Mutating a minibinder against gamma-glutamyl cyclotransferase

The target is gamma-glutamyl cyclotransferase from Gammaproteobacteria.

Target sequence: MNMLYYLAYGSNLHPLRLTVRVPSARFLGLTTLSGYDLRFHKRHEPDGSGKCNMYQTGHDTDTVIGAIYAMQASEKPLLDRCEGPGYRCDTMRVDYAGQPHDCFVYIAEDSHIDDELVPYCWYKNIVLLGAEYHRMPQPYLAQIREVPVTLDPDEARHRMHYELIDQMKNYQESD

Starting binder sequence: MRFDLSGMTKQDYEFRLSAFLSVARAKGIEVDEDDFVYSDDSDYLEDVFSYMFDFLVESDLFSFDV

Predicted complex (target, then binder):
Amino acid sequence: MNMLYYLAYGSNLHPLRLTVRVPSARFLGLTTLSGYDLRFHKRHEPDGSGKCNMYQTGHDTDTVIGAIYAMQASEKPLLDRCEGPGYRCDTMRVDYAGQPHDCFVYIAEDSHIDDELVPYCWYKNIVLLGAEYHRMPQPYLAQIREVPVTLDPDEARHRMHYELIDQMKNYQESD
Amino acid sequence: MRFDLSGMTKQDYEFRLSAFLSVARAKGIEVDEDDFVYSDDSDYLEDVFSYMFDFLVESDLFSFDV
């Protein structure tokens, strides 16, 4: 049995959303990464909307808060398939609960970064729900809330994601 | 097995089913929901979960991105 550790910082923060693709995923803890800022500037090829990236700024006061998930290594190729073009997979040593872990993380390729992009409102709300589920600090949540959004012109995609958002709001972790 | 479903709950399964049905509806694809009723039979769960996973991955309607 071979386990991997996944650092989630975007729409996969919420466990219900992540386990759709990675049923073995189990939350371990939160970590804070200094020198990074959460951006919504990775181009989603099919529709041109902005998706999350953990962007290295080099300013020590910039932070991203991520969730660490343990998962079966056999499921990683399926997660890779879901992330599509424009993300590379990096390895990062991160701390949680006072101990280091080597985690894989998806980082936007430079070719897919465009600071003019905005996310659809449903995408930002999914990221925000995950951050709220993990009870991240109010200043961090406020930063996400302030990100400008656009309305998804595909009404069916908009409606479908808000139906899923409603279910995520009602999620109760079974421990 | 393609997935480790040993920890999956009925709530987890029903969320995936809801996502699958929502995408199918948006694409005008009829689905017999009786073929997807939750069961704790491991072979059944593997088959239906694999089908729904492939369906969702091929759809542009359900976002899988970071």
């Amino acid at each position: 049995m071979n386990m991997l550790y996944y650092l989630a910082y975007g729409s996969n923060l919420h466990p219900l959303r992540l386990t759709v693709r990675v049923p073995s995923a189990r939350f371990l803890g939160l970590t804070t990464l200094s020198g990074y800022d959460l951006r919504f500037h990775k181009r989603h090829e099919p529709d041109g909307s902005g998706k999350c990236n953990m962007y290295q700024t080099g300013h020590d006061t910039d932070t991203v808060i991520g969730a660490i998930y343990a998962m079966q290594a056999s499921e990683k190729p399926l997660l890779d398939r879901c992330e599509g073009p424009g993300y590379r997979c990096d390895t990062m040593r991160v701390d949680y609960a006072g101990q280091p872990h080597d985690c894989f993380v998806y980082i936007a390729e430079d070719s897919h970064i465009d600071d003019e992009l905005v996310p659809y409102c449903w995408y930002k709300n999914i990221v925000l729900l995950g951050a709220e589920y993990h009870r991240m600090p109010q200043p961090y949540l406020a930063q996400i809330r302030e990100v400008p959004v656009t309305l998804d012109p595909d009404e069916a995609r908009h409606r479908m994601h808000y139906e899923l958002i409603d279910q995520m709001k009602n999620y109760q972790e079974s421990d | 097995m393609r997935f480790d479903l040993s920890g999956m709950t009925k709530q987890d399964y029903e969320f995936r089913l809801s996502a699958f049905l929502s995408v199918a509806r948006a694409k005008g694809i009829e689905v017999d929901e009786d073929d997807f009723v939750y069961s704790d039979d491991s072979d059944y769960l593997e088959d239906v979960f694999s089908y729904m996973f492939d369906f969702l991955v091929e759809s542009d309607l359900f976002s899988f991105d970071v």

All structures and binding effects described here are computed predictions, not measurements.

Trial 1. Problem: Binder F15 rests against target L16, V20, L164, Q167 and M168, while the binder's terminal V66 sits among target Y9, Y87 and Y106. What does F15L+V66F do? Solution: It is predicted to destabilize the complex greatly, so the starting design remains the baseline. No reliable pose emerges, though lost packing at 15 or crowding at 66 is plausible.

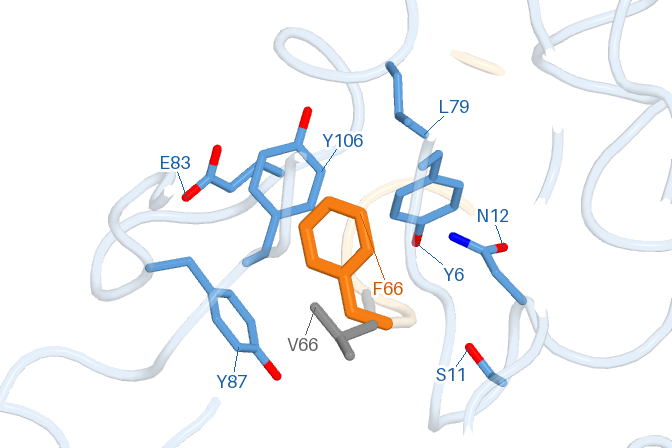
V66F near target Y87 and Y106, with the old side chain gray, the new one orange and target residues blue. Only one of the repeated predictions is pictured each time, with dashes for its possible hydrogen bonds; the description keeps to bonds found in a majority of the models.

Trial 2. Problem: Binder R2 touches target L78 near the like-charged R81, and binder D12 grazes target L16 and Y171. How does R2E+D12N fare? Solution: It is about level by the score, and the baseline stays. Both new residues only skim the target, so relief from repulsion may be offset by lost packing.

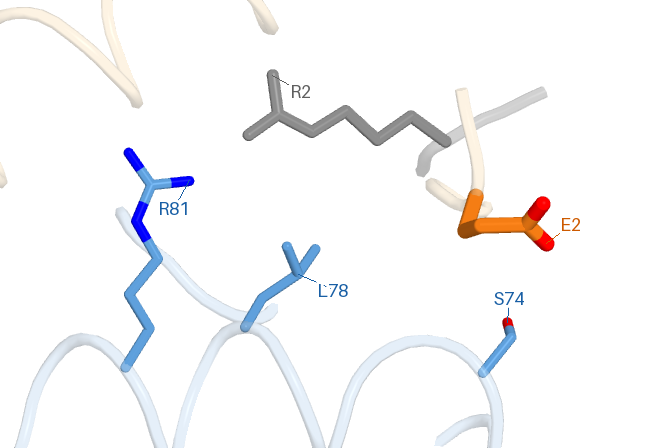
R2E beside target S74, L78 and R81.

Trial 3. Problem: Binder D4 contacts target S24, Q72 and E75, and binder F49 leans on target P23. What follows from D4N+F49L? Solution: The variant is less likely to bind, by the model, and is dropped. N4 keeps the old contacts, but neither binder L49 nor L5 holds target P23, which may explain the decline.

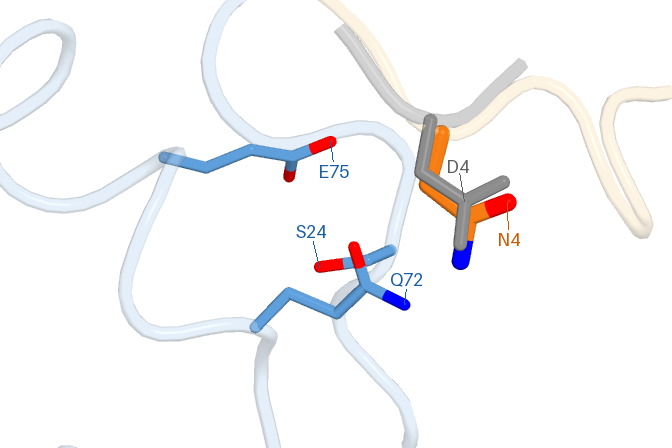
D4N with target S24, Q72 and E75.

Trial 4. Problem: Binder R16, in the first helix, contacts target T19 and V20. In the binder's tail, D65 meets target S11, H44 and K51, close to the acidic E83. What does R16L+D65E do? Solution: It is predicted to stabilize the complex and becomes the baseline. Binder L16 still touches target V20, while E65 gains a salt bridge to target K42, a hydrogen bond to the G84 backbone and packing against Y87. Glutamate's longer reach probably helps, though neither mutation is tested alone.

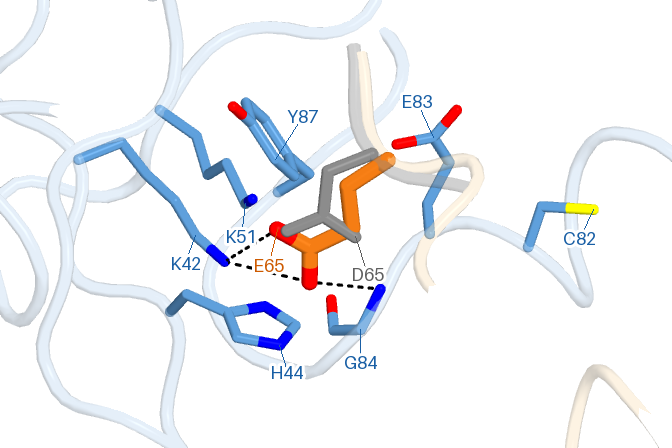
D65E among target K42, H44, G84 and Y87.

Trial 5. Problem: Binder S22 touches target M160 and hydrogen-bonds to E163, while binder F62 lies against target M160 and L164. How does S22F+F62Y compare? Solution: It is about as likely to bind, by the model, and is not kept. Y62 adds a hydrogen bond to target R21, while F22 trades its bond for broader packing. Gains and losses may cancel.

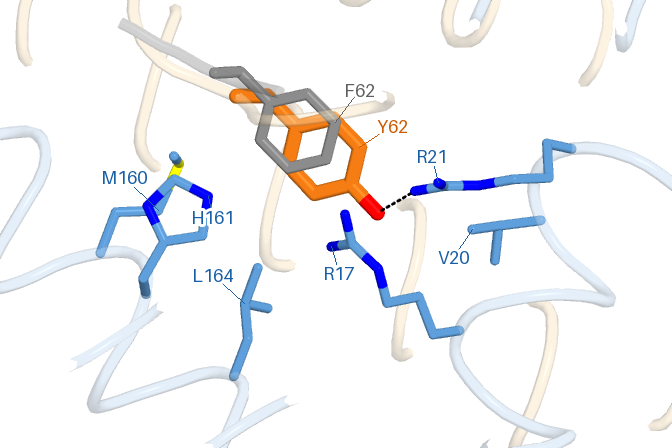
F62Y near target R21, M160 and L164.

Trial 6. Problem: Binder D54 and E65 form salt bridges with target R81 and K42, respectively. What happens with D54N+E65D? Solution: The pair is inferior by the score and is discarded. Neutral N54 makes only a hydrogen bond to target R81, and D65 pairs with target K51 but loses K42, G84 and Y87. Either the lost charge or the shorter reach could be responsible.

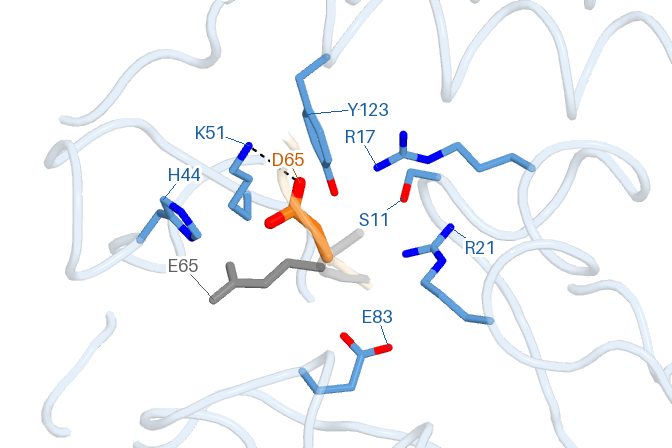
E65D with target S11, H44 and K51.

Trial 7. Problem: Binder F64 nestles against target R17, R21 and C82, while binder E65 pairs with target K42. What comes of F64N+E65R? Solution: The variant is far less likely to bind, by the model, and the baseline holds. Its pose is uncertain, but removing a ring and bringing a positive charge toward target K42 and K51 could both hurt.

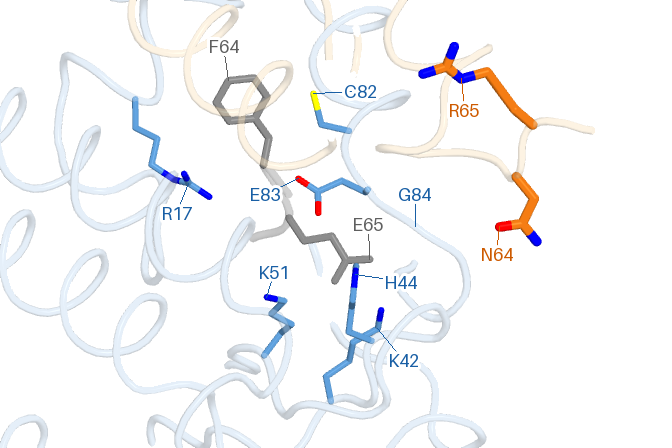
F64N+E65R laid onto the earlier design's pose, near target R17, K42, K51 and C82.

Trial 8. Problem: Binder F62 touches target M160 and L164, and the backbone of binder S63 hydrogen-bonds to target R17. How does F62Y+S63D fare? Solution: It is superior by the score and becomes the baseline. Y62 hydrogen-bonds to target R21 and touches V20. D63 forms salt bridges with target R17 and K51, adds backbone bonds to R21 and H161, and lies against W122. An acid appears to suit this basic patch. Given trial 5, D63 is the likelier contributor, although it is not isolated.

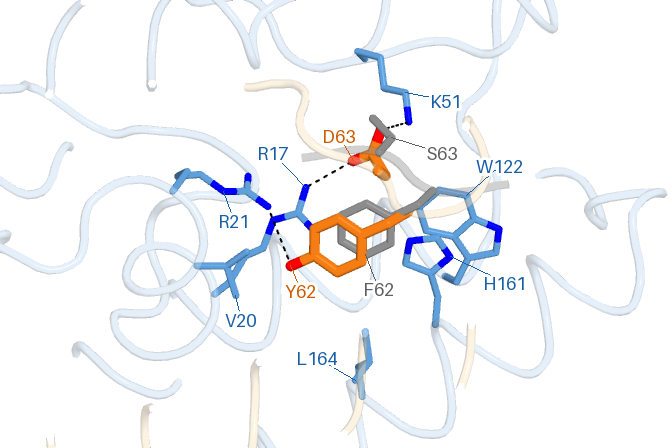
F62Y+S63D among target R17, R21, K51 and H161.

Trial 9. Problem: Binder L56, in the second helix, grazes target V20, while binder F64 fits against target V20, R21 and C82. What does L56Y+F64K do? Solution: It is predicted to destabilize the complex and is dropped. Y56 reaches target M160, but K64 makes only faint contact and binder Y62 leaves its hydrophobic patch, suggesting an unseated tail.

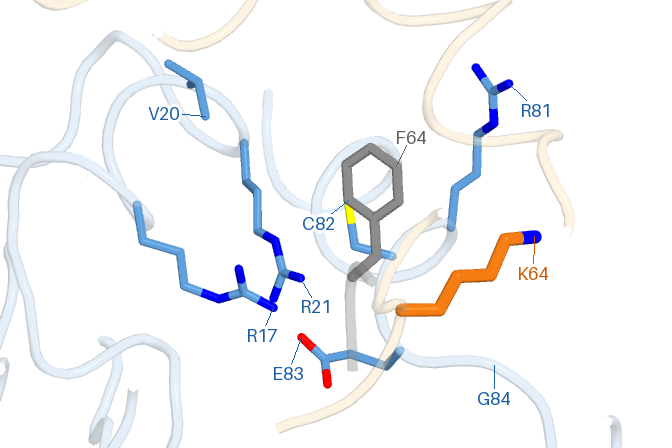
F64K near target V20, R21 and C82.

Trial 10. Problem: Binder L16 touches target V20, and binder F53 spans target R21, L78 and C82. How does L16F+F53L compare? Solution: By the score it is far inferior, and the baseline stays. F16 still meets target V20, but L53 retains only target L78. Leucine may be too small for that surface, and bulk at 16 may add to the cost.

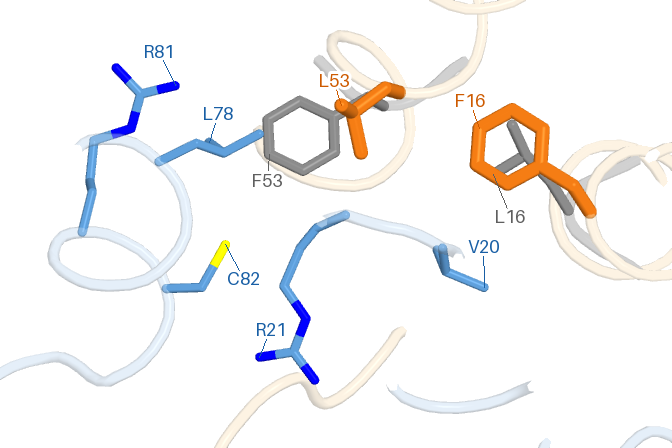
L16F+F53L with target V20, R21, L78 and C82.

Trial 11. Problem: Binder loop residues L5 and L61 rest on target P23 and R157, respectively. What follows from L5D+L61R? Solution: Binding is far less likely, by the model, so neither is kept. Both positions lose steady contact, and binder F3 and D4 lose packing too. Charged groups probably replace these leucines poorly, especially an arginine facing another arginine.

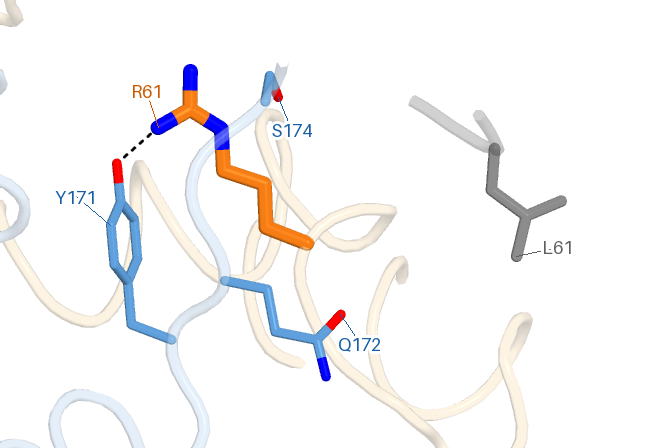
L61R with the old binder laid onto the new pose, showing target Y171, Q172 and S174.

Trial 12. Problem: Binder L16 contacts target V20, and binder S18 hydrogen-bonds to target Q167. What does L16S+S18I do? Solution: It is predicted to leave stability about unchanged, and the baseline stands. S16 only brushes target V20, while I18 replaces the hydrogen bond with packing. Neither original contact seems essential.

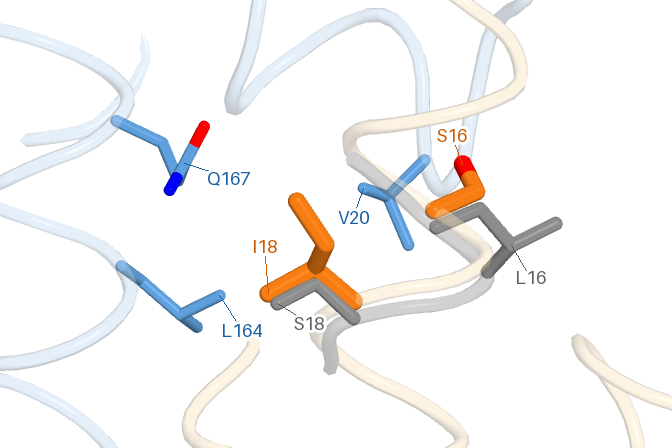
L16S+S18I beside target V20, L164 and Q167.

Trial 13. Problem: Binder D12 now lies against target T19, while binder L56 scarcely reaches target V20. How does D12N+L56S fare? Solution: It is far inferior by the score and is discarded. N12 only skims the target, S56 has no steady contact, and binder Y62 loses target V20. These small changes hardly explain the drop. Since D12N is tolerated in trial 2, L56 may be supporting the binder's own fold.

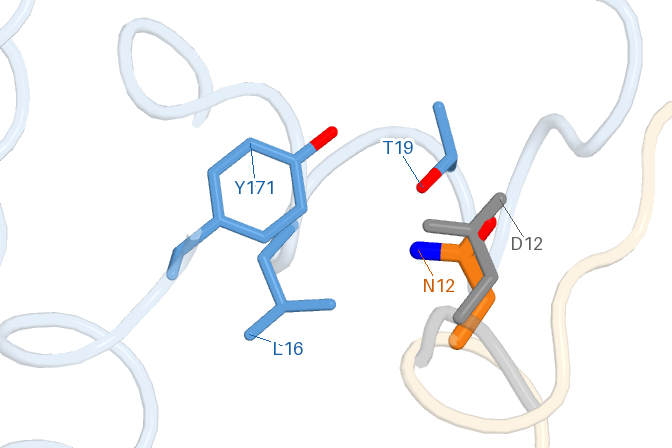
D12N near target L16, T19 and Y171.

Trial 14. Problem: Binder M8 brushes target T19 and P23, and binder F49 covers target V20 and P23. What happens with M8V+F49R? Solution: Binding is about equally likely, by the model, and the baseline stays. V8 remains peripheral. R49 keeps contact with target P23 and hydrogen-bonds to the backbone of T19 and V20, perhaps compensating for the lost ring.

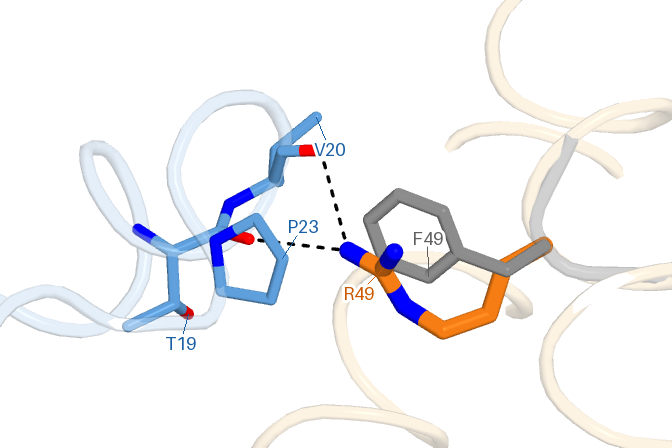
F49R with target T19, V20 and P23.

Trial 15. Problem: Binder A19 touches target L164, and binder F64 combines its packing with a backbone hydrogen bond to target R21. What does A19N+F64W do? Solution: It is predicted to destabilize the complex and is dropped. W64 still meets target R21 and C82 but loses V20 and the backbone bond, while N19 puts a polar group against target L164. An oversized ring or that polarity mismatch could be the cause.

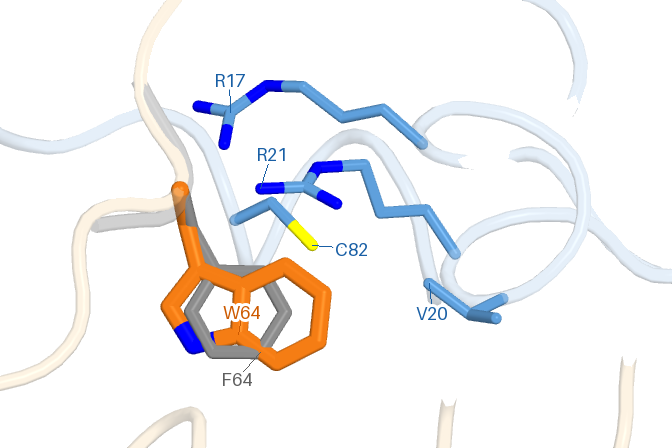
F64W among target R17, V20, R21 and C82.

Trial 16. Problem: Binder L16 sits on target V20, and binder S18 bonds to target Q167. How does L16Y+S18R compare? Solution: The pair is predicted to destabilize the complex greatly, and the baseline holds. Both keep their partners, but the hydrogen bond disappears, and binder F49, D63 and E65 lose some packing. As trial 12 tolerates losing that bond, added bulk or charge seems the likelier cause.

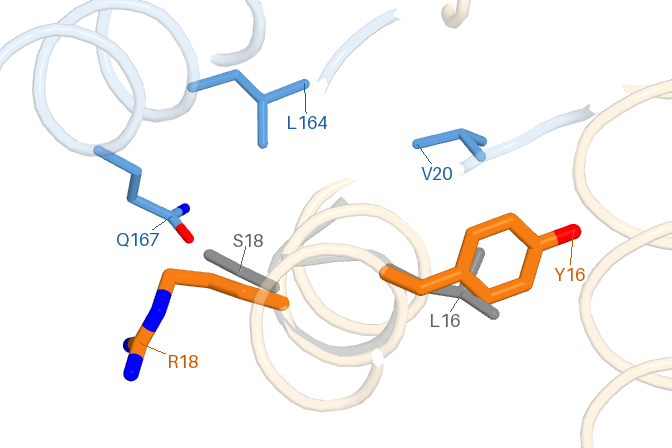
L16Y+S18R beside target V20, L164 and Q167.

Trial 17. Problem: Binder L61 leans on target R157, while binder Y62 contacts target V20, R21, M160 and L164. What comes of L61H+Y62W? Solution: It is inferior by the score and is not kept. H61 gains a hydrogen bond to target D154, but W62 makes only glancing contact. Tryptophan may be too large for a site that accepts phenylalanine or tyrosine.

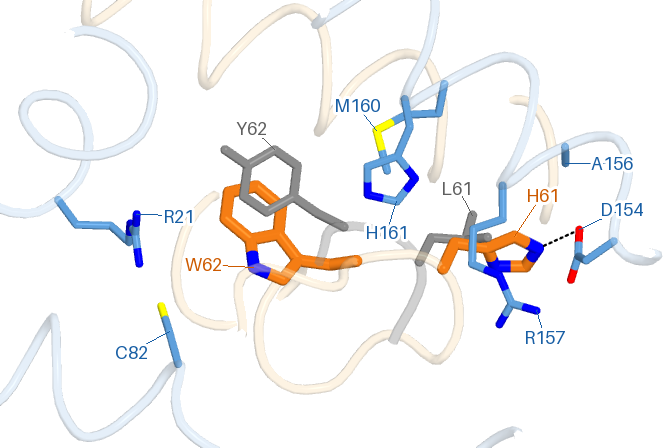
L61H+Y62W near target R21, D154, R157 and M160.

Trial 18. Problem: Binder D4 touches target S24 and Q72 and bonds through its backbone to E75, while binder L16 meets target V20. What does D4N+L16F do? Solution: The variant is less likely to bind, by the model, and is dropped. N4 merely touches target E75. F16 holds target V20, but binder Y62 and F64 lose it, suggesting crowding, though D4N may share the blame.

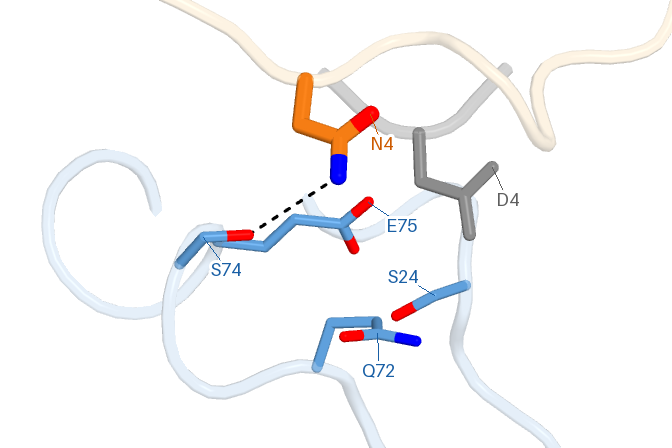
D4N with target S24, Q72, S74 and E75.

The best design is the trial 8 baseline, R16L+F62Y+S63D+D65E, which is far superior to the start by the score.

Final binder sequence: MRFDLSGMTKQDYEFLLSAFLSVARAKGIEVDEDDFVYSDDSDYLEDVFSYMFDFLVESDLYDFEV

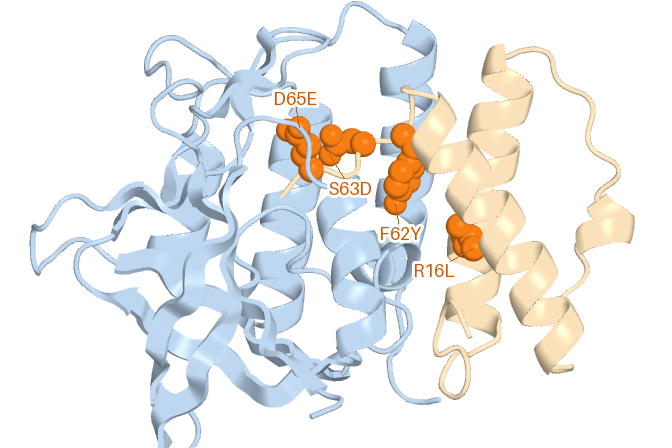
The whole final complex, with the target pale blue, the binder pale orange and side chains that differ from the start as orange spheres.

What does this target want from a binder? Because mutations come in pairs, preferences at single positions are inferences. Above all, the predictions favor a tail that alternates rings and acids. Binder Y62 and F64 cover target V20, R21, C82, M160 and L164, binder D63 pairs with target R17 and K51, and the longer binder E65 reaches target K42. A compact V66 ends the tail among the target's tyrosines.

Elsewhere on the binder, the predictions favor keeping aromatic F15 and F53, acidic D54 opposite target R81, and leucines at 5, 56 and 61. Position 16 accepts leucine or serine, 18 serine or isoleucine, and 49 phenylalanine or arginine. They disfavor designs with aromatic residues at 16 or 66, tryptophan at 62 or 64, polar residues at 64, or arginine at 65.